# An antibody Fv against a bacterial LytTR-type protein

An arginine sits in a loop of the target, a bacterial HTH LytTR-type domain-containing protein, where acidic side chains of the antibody's heavy chain meet it. Nearby, a target proline lies against aromatic rings of the light chain. All structures and binding effects described here come from computation rather than experiment.

Target sequence: MKLTVEEHPGLPDIEVDIRCPSIDRRVEAIVAAANAAERRLLGANEQGTFILEPAQVLYAESVDGRSFLYGRDRVLESPLRLYELEAELAGSEFVRASKSLLVNFDAVRGLRPYPNARIELILENGEHLIASRQYAPAIKRKIGL

Starting design: VH: QVQLQESGPGLVKPSETLSLTCTVSGFSVGNADFHWVRQAPGKGLEWLGVIEPGGYTEYNTPFTSRLTISVDTSKNQFSLKLSSVTAADTAVYYCARSKEKAFEHWGQGTLVTVSS VL: EIVLTQSPDFQSVTPKEKVTITCRASQSISFFLHWYQQKPDQSPKLLIKHASTLQSGIPSRFSGSGSGTDFTLTINSLEAEDAATYYCQQSSNYPYTFGQGTKLEIK

Predicted structure:
């Protein structure tokens, strides 16, 4: 795969042009990453409603039907259900880790086995999350195991 | 586009079970939150309950012993069963889909009368 | 259970005037408050989502504001077609609840 990036200060926005012999899994992954880079999320706290990029979120957690976006320095409540967040972030670095967790794999610095076929995820901020047995295969696929 | 359509008997006898079906088109019934909401004649809206992806249900407190919401993915439908009905259960019944916790899509509503 | 109280219950309004409807929640619901319009013999229609987000296809004369416990729906320059009953609804916690409704009529 040949990749070229050219800086053109006069362009109003990013242009992505993919030339390929056929649309395959690799082309689909590139398109998904480009779409994810443009996505915006809404979150709120006592101070107001904020627009944020998915890259600012380490993980999302569902608690009693409410979805919380955990960033490096703040926690915001999302209007989306966890399954809606999962769909919105499809093709990105976010992977469902349990019924209640959606994890940004760009924020994962380590993985190790955990009892009962689970996986412990170690995040860049030092937090430890447990991926459930049901979701372990999707996590292994994400990291190429 | 998403469309919802209620169906079922318009007349139910007291003490029997009210049974309604909502047919969903333009969207898979297993992939969103679906709700039942009712409105007694001349009255306001009353939320009855929800079925979520994966089959989890939540019911409004007065209905927890009488209400069942279920889904049939093969027919792309979800349903309501309300047992032991009385005249107080006479209402227009709506099915609805929520997105981002707001009711974006509503069926047309169906009047159910509970009478001898 | 979260109780939503709308004010007023009823209002008769001259076209082109500004109309304000309030919704007060019995406890904080953050921004999880939605506004619906219902005309006679019709299903409710979502106008405003999450306190202030105007839905596609809804005229810009409608706006919403507020957070926490106090919310407002505003119709800036009322049209005859806006005669309807308006409901607020919270989705912060189950059970979801509606306000009692505000009926607007045209003078």
């Amino acid at each position: 795969m040949k990749l070229t990036v050219e800086e053109h200060p006069g362009l109003p926005d990013i242009e992505v042009d993919i030339r390929c012999p056929s649309i395959d899994r690799r082309v689909e992954a590139i398109v998904a990453a480009a779409n994810a880079a443009e996505r915006r999320l809404l979150g709120a706290n006592e101070q107001g409603t904020f627009i944020l990029e998915p890259a600012q979120v380490l993980y999302a957690e569902s608690v009693d039907g409410r979805s919380f976006l955990y960033g490096r320095d703040r926690v915001l409540e999302s209007p989306l259900r966890l399954y809606e967040l999962e769909a919105e972030l499809a093709g990105s670095e976010f992977v469902r880790a349990s019924k209640s967790l959606l994890v940004n794999f760009d924020a994962v610095r380590g993985l190790r086995p955990y009892p009962n076929a689970r996986i412990e995820l170690i995040l860049e901020n030092g937090e430890h999350l447990i991926a459930s047995r049901q979701y372990a295969p999707a996590i292994k696929r994400k990291i190429g195991l | 586009q998403v469309q919802l359509q209620e169906s079922g008997p318009g007349l139910v006898k007291p003490s029997e079970t009210l049974s309604l079906t909502c047919t969903v088109s333009g969207f898979s019934v297993g992939n969103a939150d679906f709700h039942w909401v009712r409105q007694a004649p001349g009255k306001g809206l009353e939320w009855l309950g929800v079925i979520e992806p994966g089959g989890y249900t939540e019911y409004n407190t007065p209905f927890t012993s009488r209400l069942t919401i279920s889904v049939d993915t093969s027919k792309n439908q979800f349903s309501l069963k309300l047992s032991s009905v009385t005249a107080a259960d006479t209402a227009v019944y709506y099915c609805a889909r929520s997105k981002e916790k707001a009711f974006e899509h509503w069926g047309q509503g169906t009047l159910v009368t509970v009478s001898s | 259970e979260i109780v939503l109280t709308q004010s007023p219950d009823f209002q008769s309004v001259t076209p082109k005037e500004k109309v304000t409807i309030t919704c007060r929640a019995s406890q904080s619901i953050s921004f999880f408050l939605h506004w619906y319009q219902q005309k006679p013999d019709q299903s409710p229609k979502l106008l405003i989502k999450h306190a202030s987000t105007l839905q596609s296809g809804i005229p810009s004369r409608f706006s919403g504001s507020g957070s926490g416990t106090d919310f407002t729906l505003t119709i800036n320059s009322l049209e005859a077609e806006d005669a309807a009953t308006y409901y607020c609804q919270q989705s912060s916690n189950y059970p979801y609840t509606f306000g009692q409704g505000t009926k607007l009529e045209i003078k």

Residues are numbered sequentially along each chain, not by an antibody convention. At the start, heavy D33 and heavy E52 form salt bridges with the arginine, target R81. Heavy D33 and P53 lie against target Y83, while light F31, F32 and H50 gather around the proline, target P79.

## The CDR-L1 rings and the heavy-chain loops

The first design carries light F32T, predicted to be strongly affinity-reducing. The phenylalanine, in CDR-L1, rests against target E77 and P79, whereas the threonine variant cannot be placed reliably on the target. A short, branched side chain probably cannot replace the broad face that a ring offers to proline.

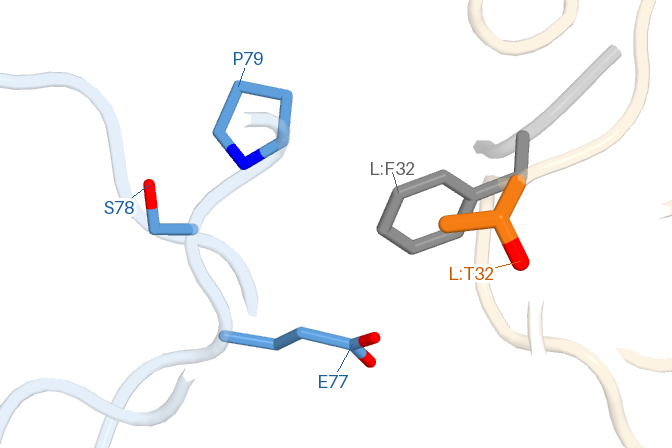
Light F32T beside target E77, S78 and P79, with the old side chain in gray, the new one in orange and target residues in blue. Here and below, any dashes link polar atoms that lie close in one sampled model; some don't hold up in repeat predictions, and the text doesn't count them.

With heavy S98N, the binder is predicted to fall far below the best design so far, still the starting sequence. This CDR-H3 serine only grazes target E84, and the asparagine variant has no dependable binding geometry. So slight a contact does not explain the loss, though a larger side chain might disturb the loop.

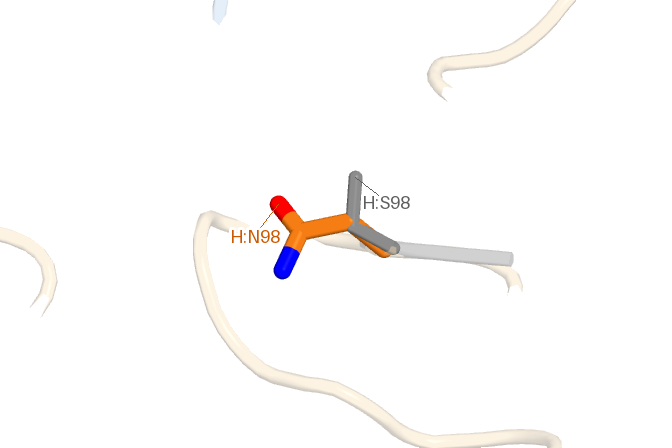
Heavy S98N, with no target residue close enough to be drawn.

After light F31Y, the computed affinity is lower. The original CDR-L1 ring lies on target A44 and P79, and with tyrosine the arrangement of the complex becomes uncertain. The only addition is a hydroxyl, which may be costly to bury against these nonpolar neighbors.

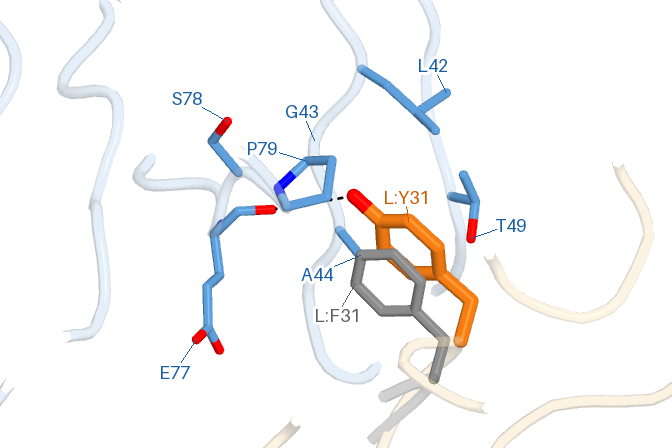
Light F31Y among target residues including L42, A44, T49 and P79.

Light F31H is expected to weaken binding greatly. No trustworthy model shows whether the contacts with target A44 and P79 survive. Histidine is smaller and more polar than phenylalanine, which suggests that a flat ring alone does not satisfy this patch.

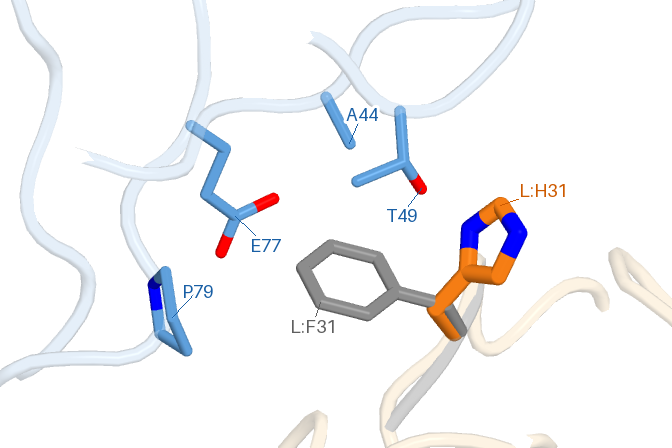
Light F31H laid onto the earlier design's pose, near target A44, T49, E77 and P79.

At the neighboring position, light F32Y is computed to be affinity-reducing. Tyrosine keeps the ring that meets target E77 and P79, but its own contacts remain unresolved. The loss is milder than with threonine, so the ring probably helps while the hydroxyl is poorly accommodated.

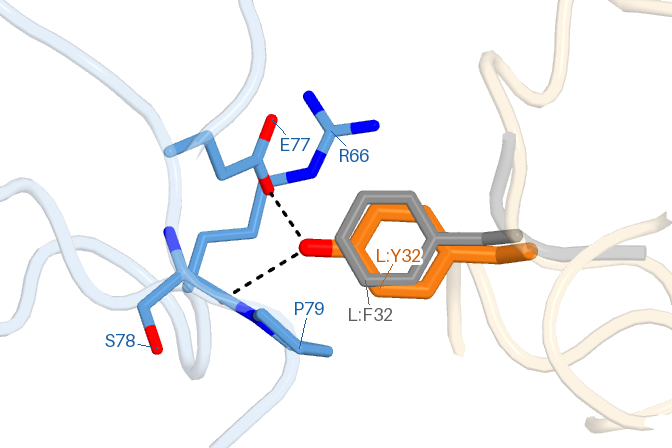
Light F32Y with target R66, E77, S78 and P79.

The design with heavy E100L is predicted to underperform the best design so far by a wide margin. This CDR-H3 glutamate leans on target L80 and makes a backbone hydrogen bond to target E84. Leucine might seem a natural partner for another leucine, yet the variant finds no convincing fit. The glutamate's polarity or unbranched reach may matter.

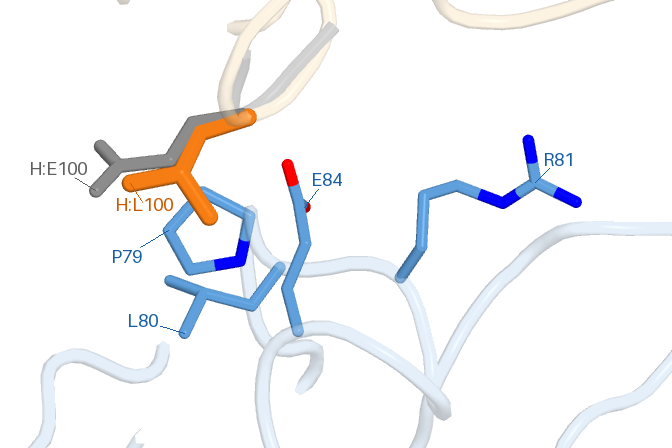
Heavy E100L laid onto the earlier design's pose, beside target P79, L80, R81 and E84.

After heavy E52L, the predicted affinity is much lower. The glutamate, in CDR-H2, pairs with target R81, and without it the binder's position is uncertain. Leucine has comparable bulk but no charge, so loss of the salt bridge is the likely cause.

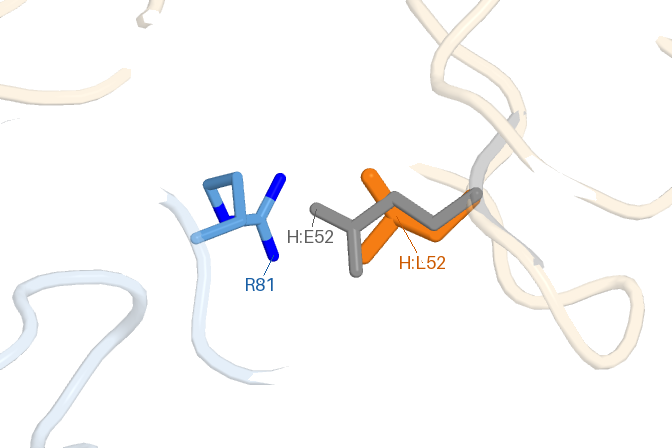
Heavy E52L laid onto the earlier design's pose, next to target R81.

Heavy E100D is expected to weaken binding sharply. Aspartate keeps the charge but is one methylene shorter, and the contacts with target L80 and E84 can no longer be modelled reliably. Together with the leucine result, this suggests that the position needs both glutamate's length and its polar tip.

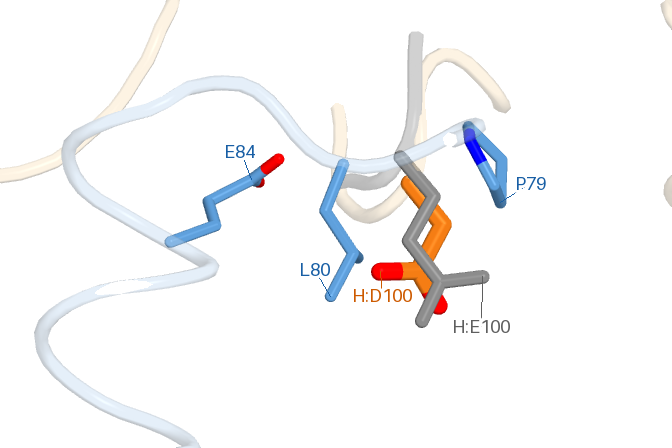
Heavy E100D with target P79, L80 and E84.

The prediction for light F31G is a large reduction in affinity. Glycine removes the side chain that covers target A44 and P79, and no well-defined complex emerges. Lost nonpolar contact and a more flexible loop could both contribute. The starting sequence remains the best design so far.

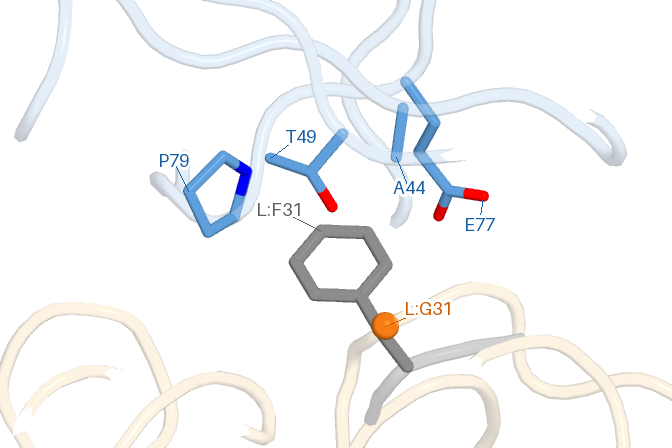
Light F31G near target A44, T49, E77 and P79.

## The CDR-L1 edge and the CDR-H3 contact

With light S30L, the binder is predicted to far outperform the best design so far. The serine has no lasting contact with the target, whereas leucine reaches target A44 and N45. Elsewhere, light F31 gains contact with target L42, and heavy E52 now nestles against target R81. Leucine appears to extend the nonpolar surface of CDR-L1 and may help seat the whole interface. The mutation is carried forward.

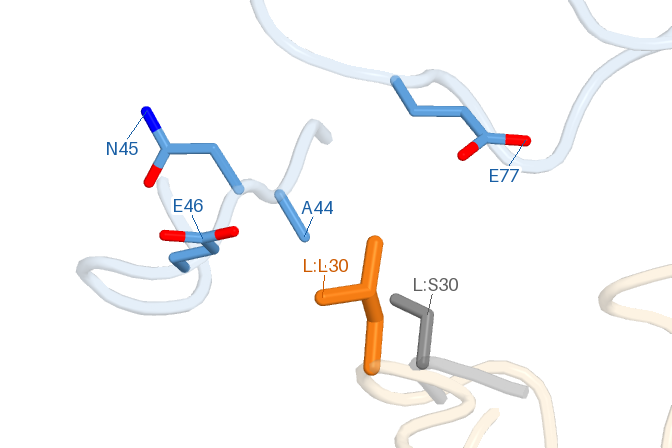
Light S30L with target A44, N45, E46 and E77.

After heavy K101R is added, the computed affinity is higher. The CDR-H3 lysine lies along target P79 and R81 and donates a hydrogen bond to the backbone of target G65. Arginine keeps that packing and exchanges the hydrogen bond for one to the backbone of target S78. It also forms a salt bridge with target E77 and presses against target R66.

Its broad guanidinium group can serve several partners at once, which probably outweighs the nearby positive charge of target R66. This mutation is kept alongside light S30L.

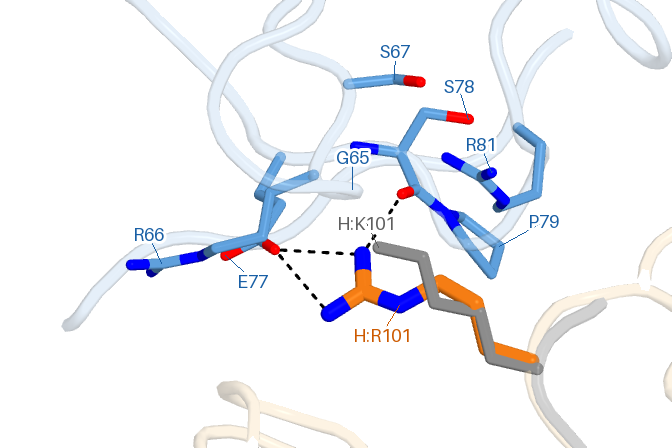
Heavy K101R, with the old binder laid onto the new pose, among target residues including G65, R66, E77, S78 and P79.

## CDR-H1 and CDR-H2

Heavy E52K is expected to weaken binding severely. A positive side chain replaces the salt-bridge partner of target R81, and the variant has no reliable bound structure. Repulsion is plausible, but neutral leucine also fares badly here, so losing the acid may be explanation enough.

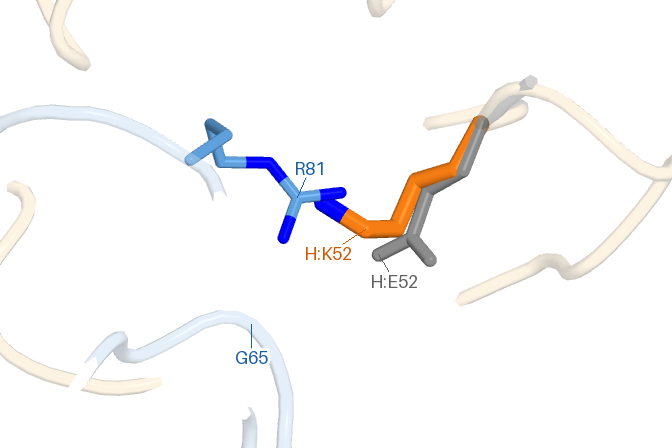
Heavy E52K laid onto the earlier design's pose, near target G65 and R81.

Heavy D33W is computed to be strongly affinity-reducing. This CDR-H1 aspartate fits against target R81 and Y83, forming a salt bridge with the former and both side-chain and backbone hydrogen bonds with the latter. With tryptophan, the binder cannot be positioned with any certainty. The bulky indole lacks the charge and probably crowds a closely fitted polar site.

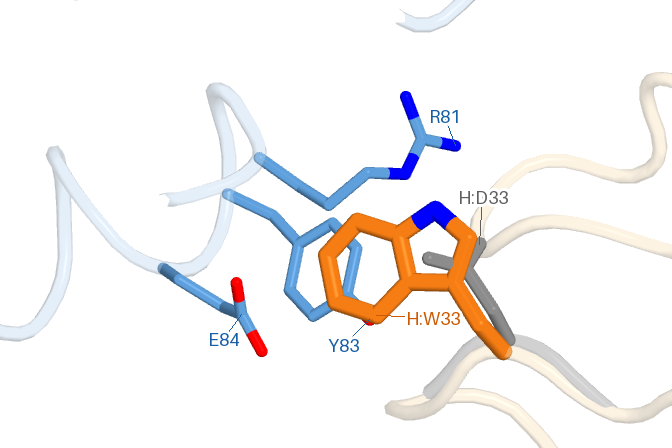
Heavy D33W laid onto the earlier design's pose, beside target R81, Y83 and E84.

The design with heavy Y56E is predicted to outperform the best design so far. Neither tyrosine nor glutamate at this CDR-H2 position touches the target consistently, so direct contacts do not explain the gain. Longer-range attraction to positive target residues is one possibility. The mutation joins light S30L and heavy K101R.

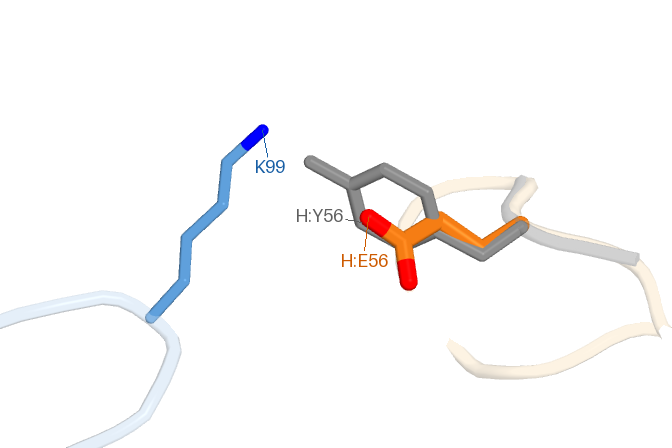
Heavy Y56E with target K99.

## Around target P79

After light F31L, the predicted affinity is about the same. Phenylalanine now covers target L42, A44 and P79, while leucine only brushes target L42, A44 and T49. Given the losses with tyrosine, histidine and glycine, nonpolar bulk may matter more than aromaticity. Those mutations belong to the starting background, however, and the improved interface may simply be more tolerant. Phenylalanine stays.

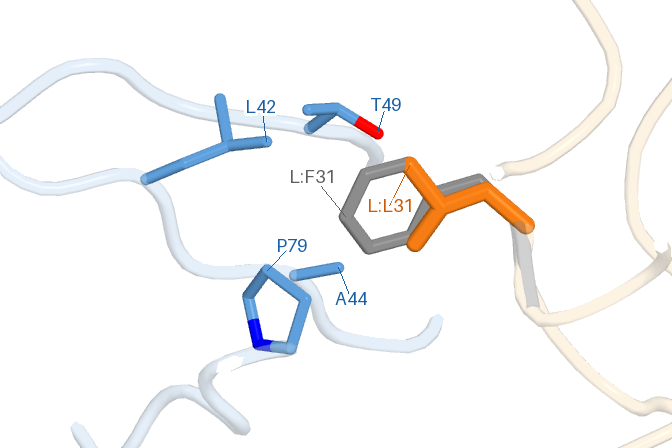
Light F31L with target L42, A44, T49 and P79.

Heavy R101N is expected to weaken binding greatly. Asparagine gives up the salt bridge with target E77 and the hydrogen bond to the backbone of target S78, and it scarcely reaches target P79 and R81. Light L30 also loses a contact with target E46. New hydrogen bonds, from light N93 to target R66 and from light Y94 to target R81, apparently do not compensate. The position seems to need a long, positive side chain, and arginine is retained.

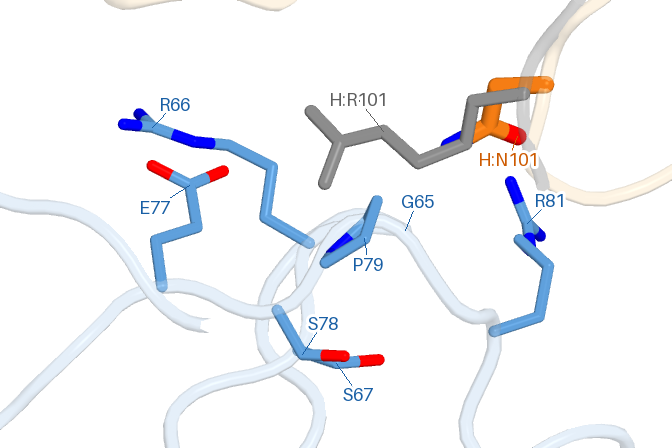
Heavy R101N among target residues including R66, E77, S78, P79 and R81.

## The whole interface

The best design overall combines light S30L with heavy Y56E/K101R. It is predicted to bind far better than the start, and its interface is modelled with confidence.

Final design: VH: QVQLQESGPGLVKPSETLSLTCTVSGFSVGNADFHWVRQAPGKGLEWLGVIEPGGETEYNTPFTSRLTISVDTSKNQFSLKLSSVTAADTAVYYCARSKERAFEHWGQGTLVTVSS VL: EIVLTQSPDFQSVTPKEKVTITCRASQSILFFLHWYQQKPDQSPKLLIKHASTLQSGIPSRFSGSGSGTDFTLTINSLEAEDAATYYCQQSSNYPYTFGQGTKLEIK

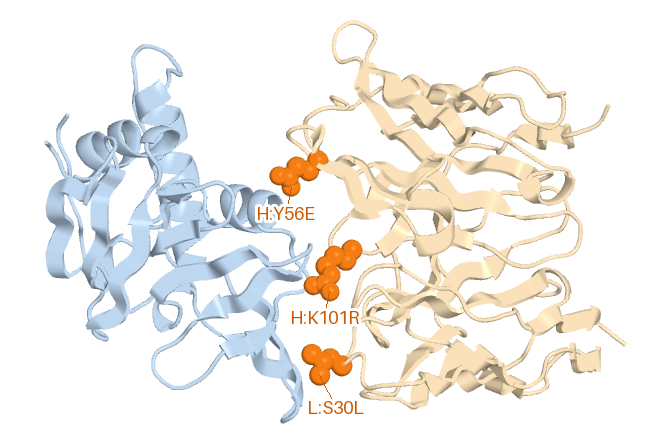
The whole final complex, with the target in pale blue, the binder in pale orange and side chains that differ from the start as orange spheres.

The predictions favor a binder that meets target R81 with acids at heavy 33 and 52, the aspartate at heavy 33 also hydrogen-bonding to target Y83. In CDR-H3 they favor serine at heavy 98, glutamate at heavy 100 against target L80, and arginine at heavy 101 reaching target E77 and S78. Glutamate is preferred to tyrosine at heavy 56, for reasons the contacts leave open.

On the light chain, the predictions favor nonpolar side chains over the surface around target A44 and P79: leucine at light 30, phenylalanine at light 32, and phenylalanine at light 31, where leucine also serves in the improved background. They argue against small or polar replacements for those rings, removing the acids around target R81, asparagine at heavy 98, and shorter side chains at heavy 100 or 101.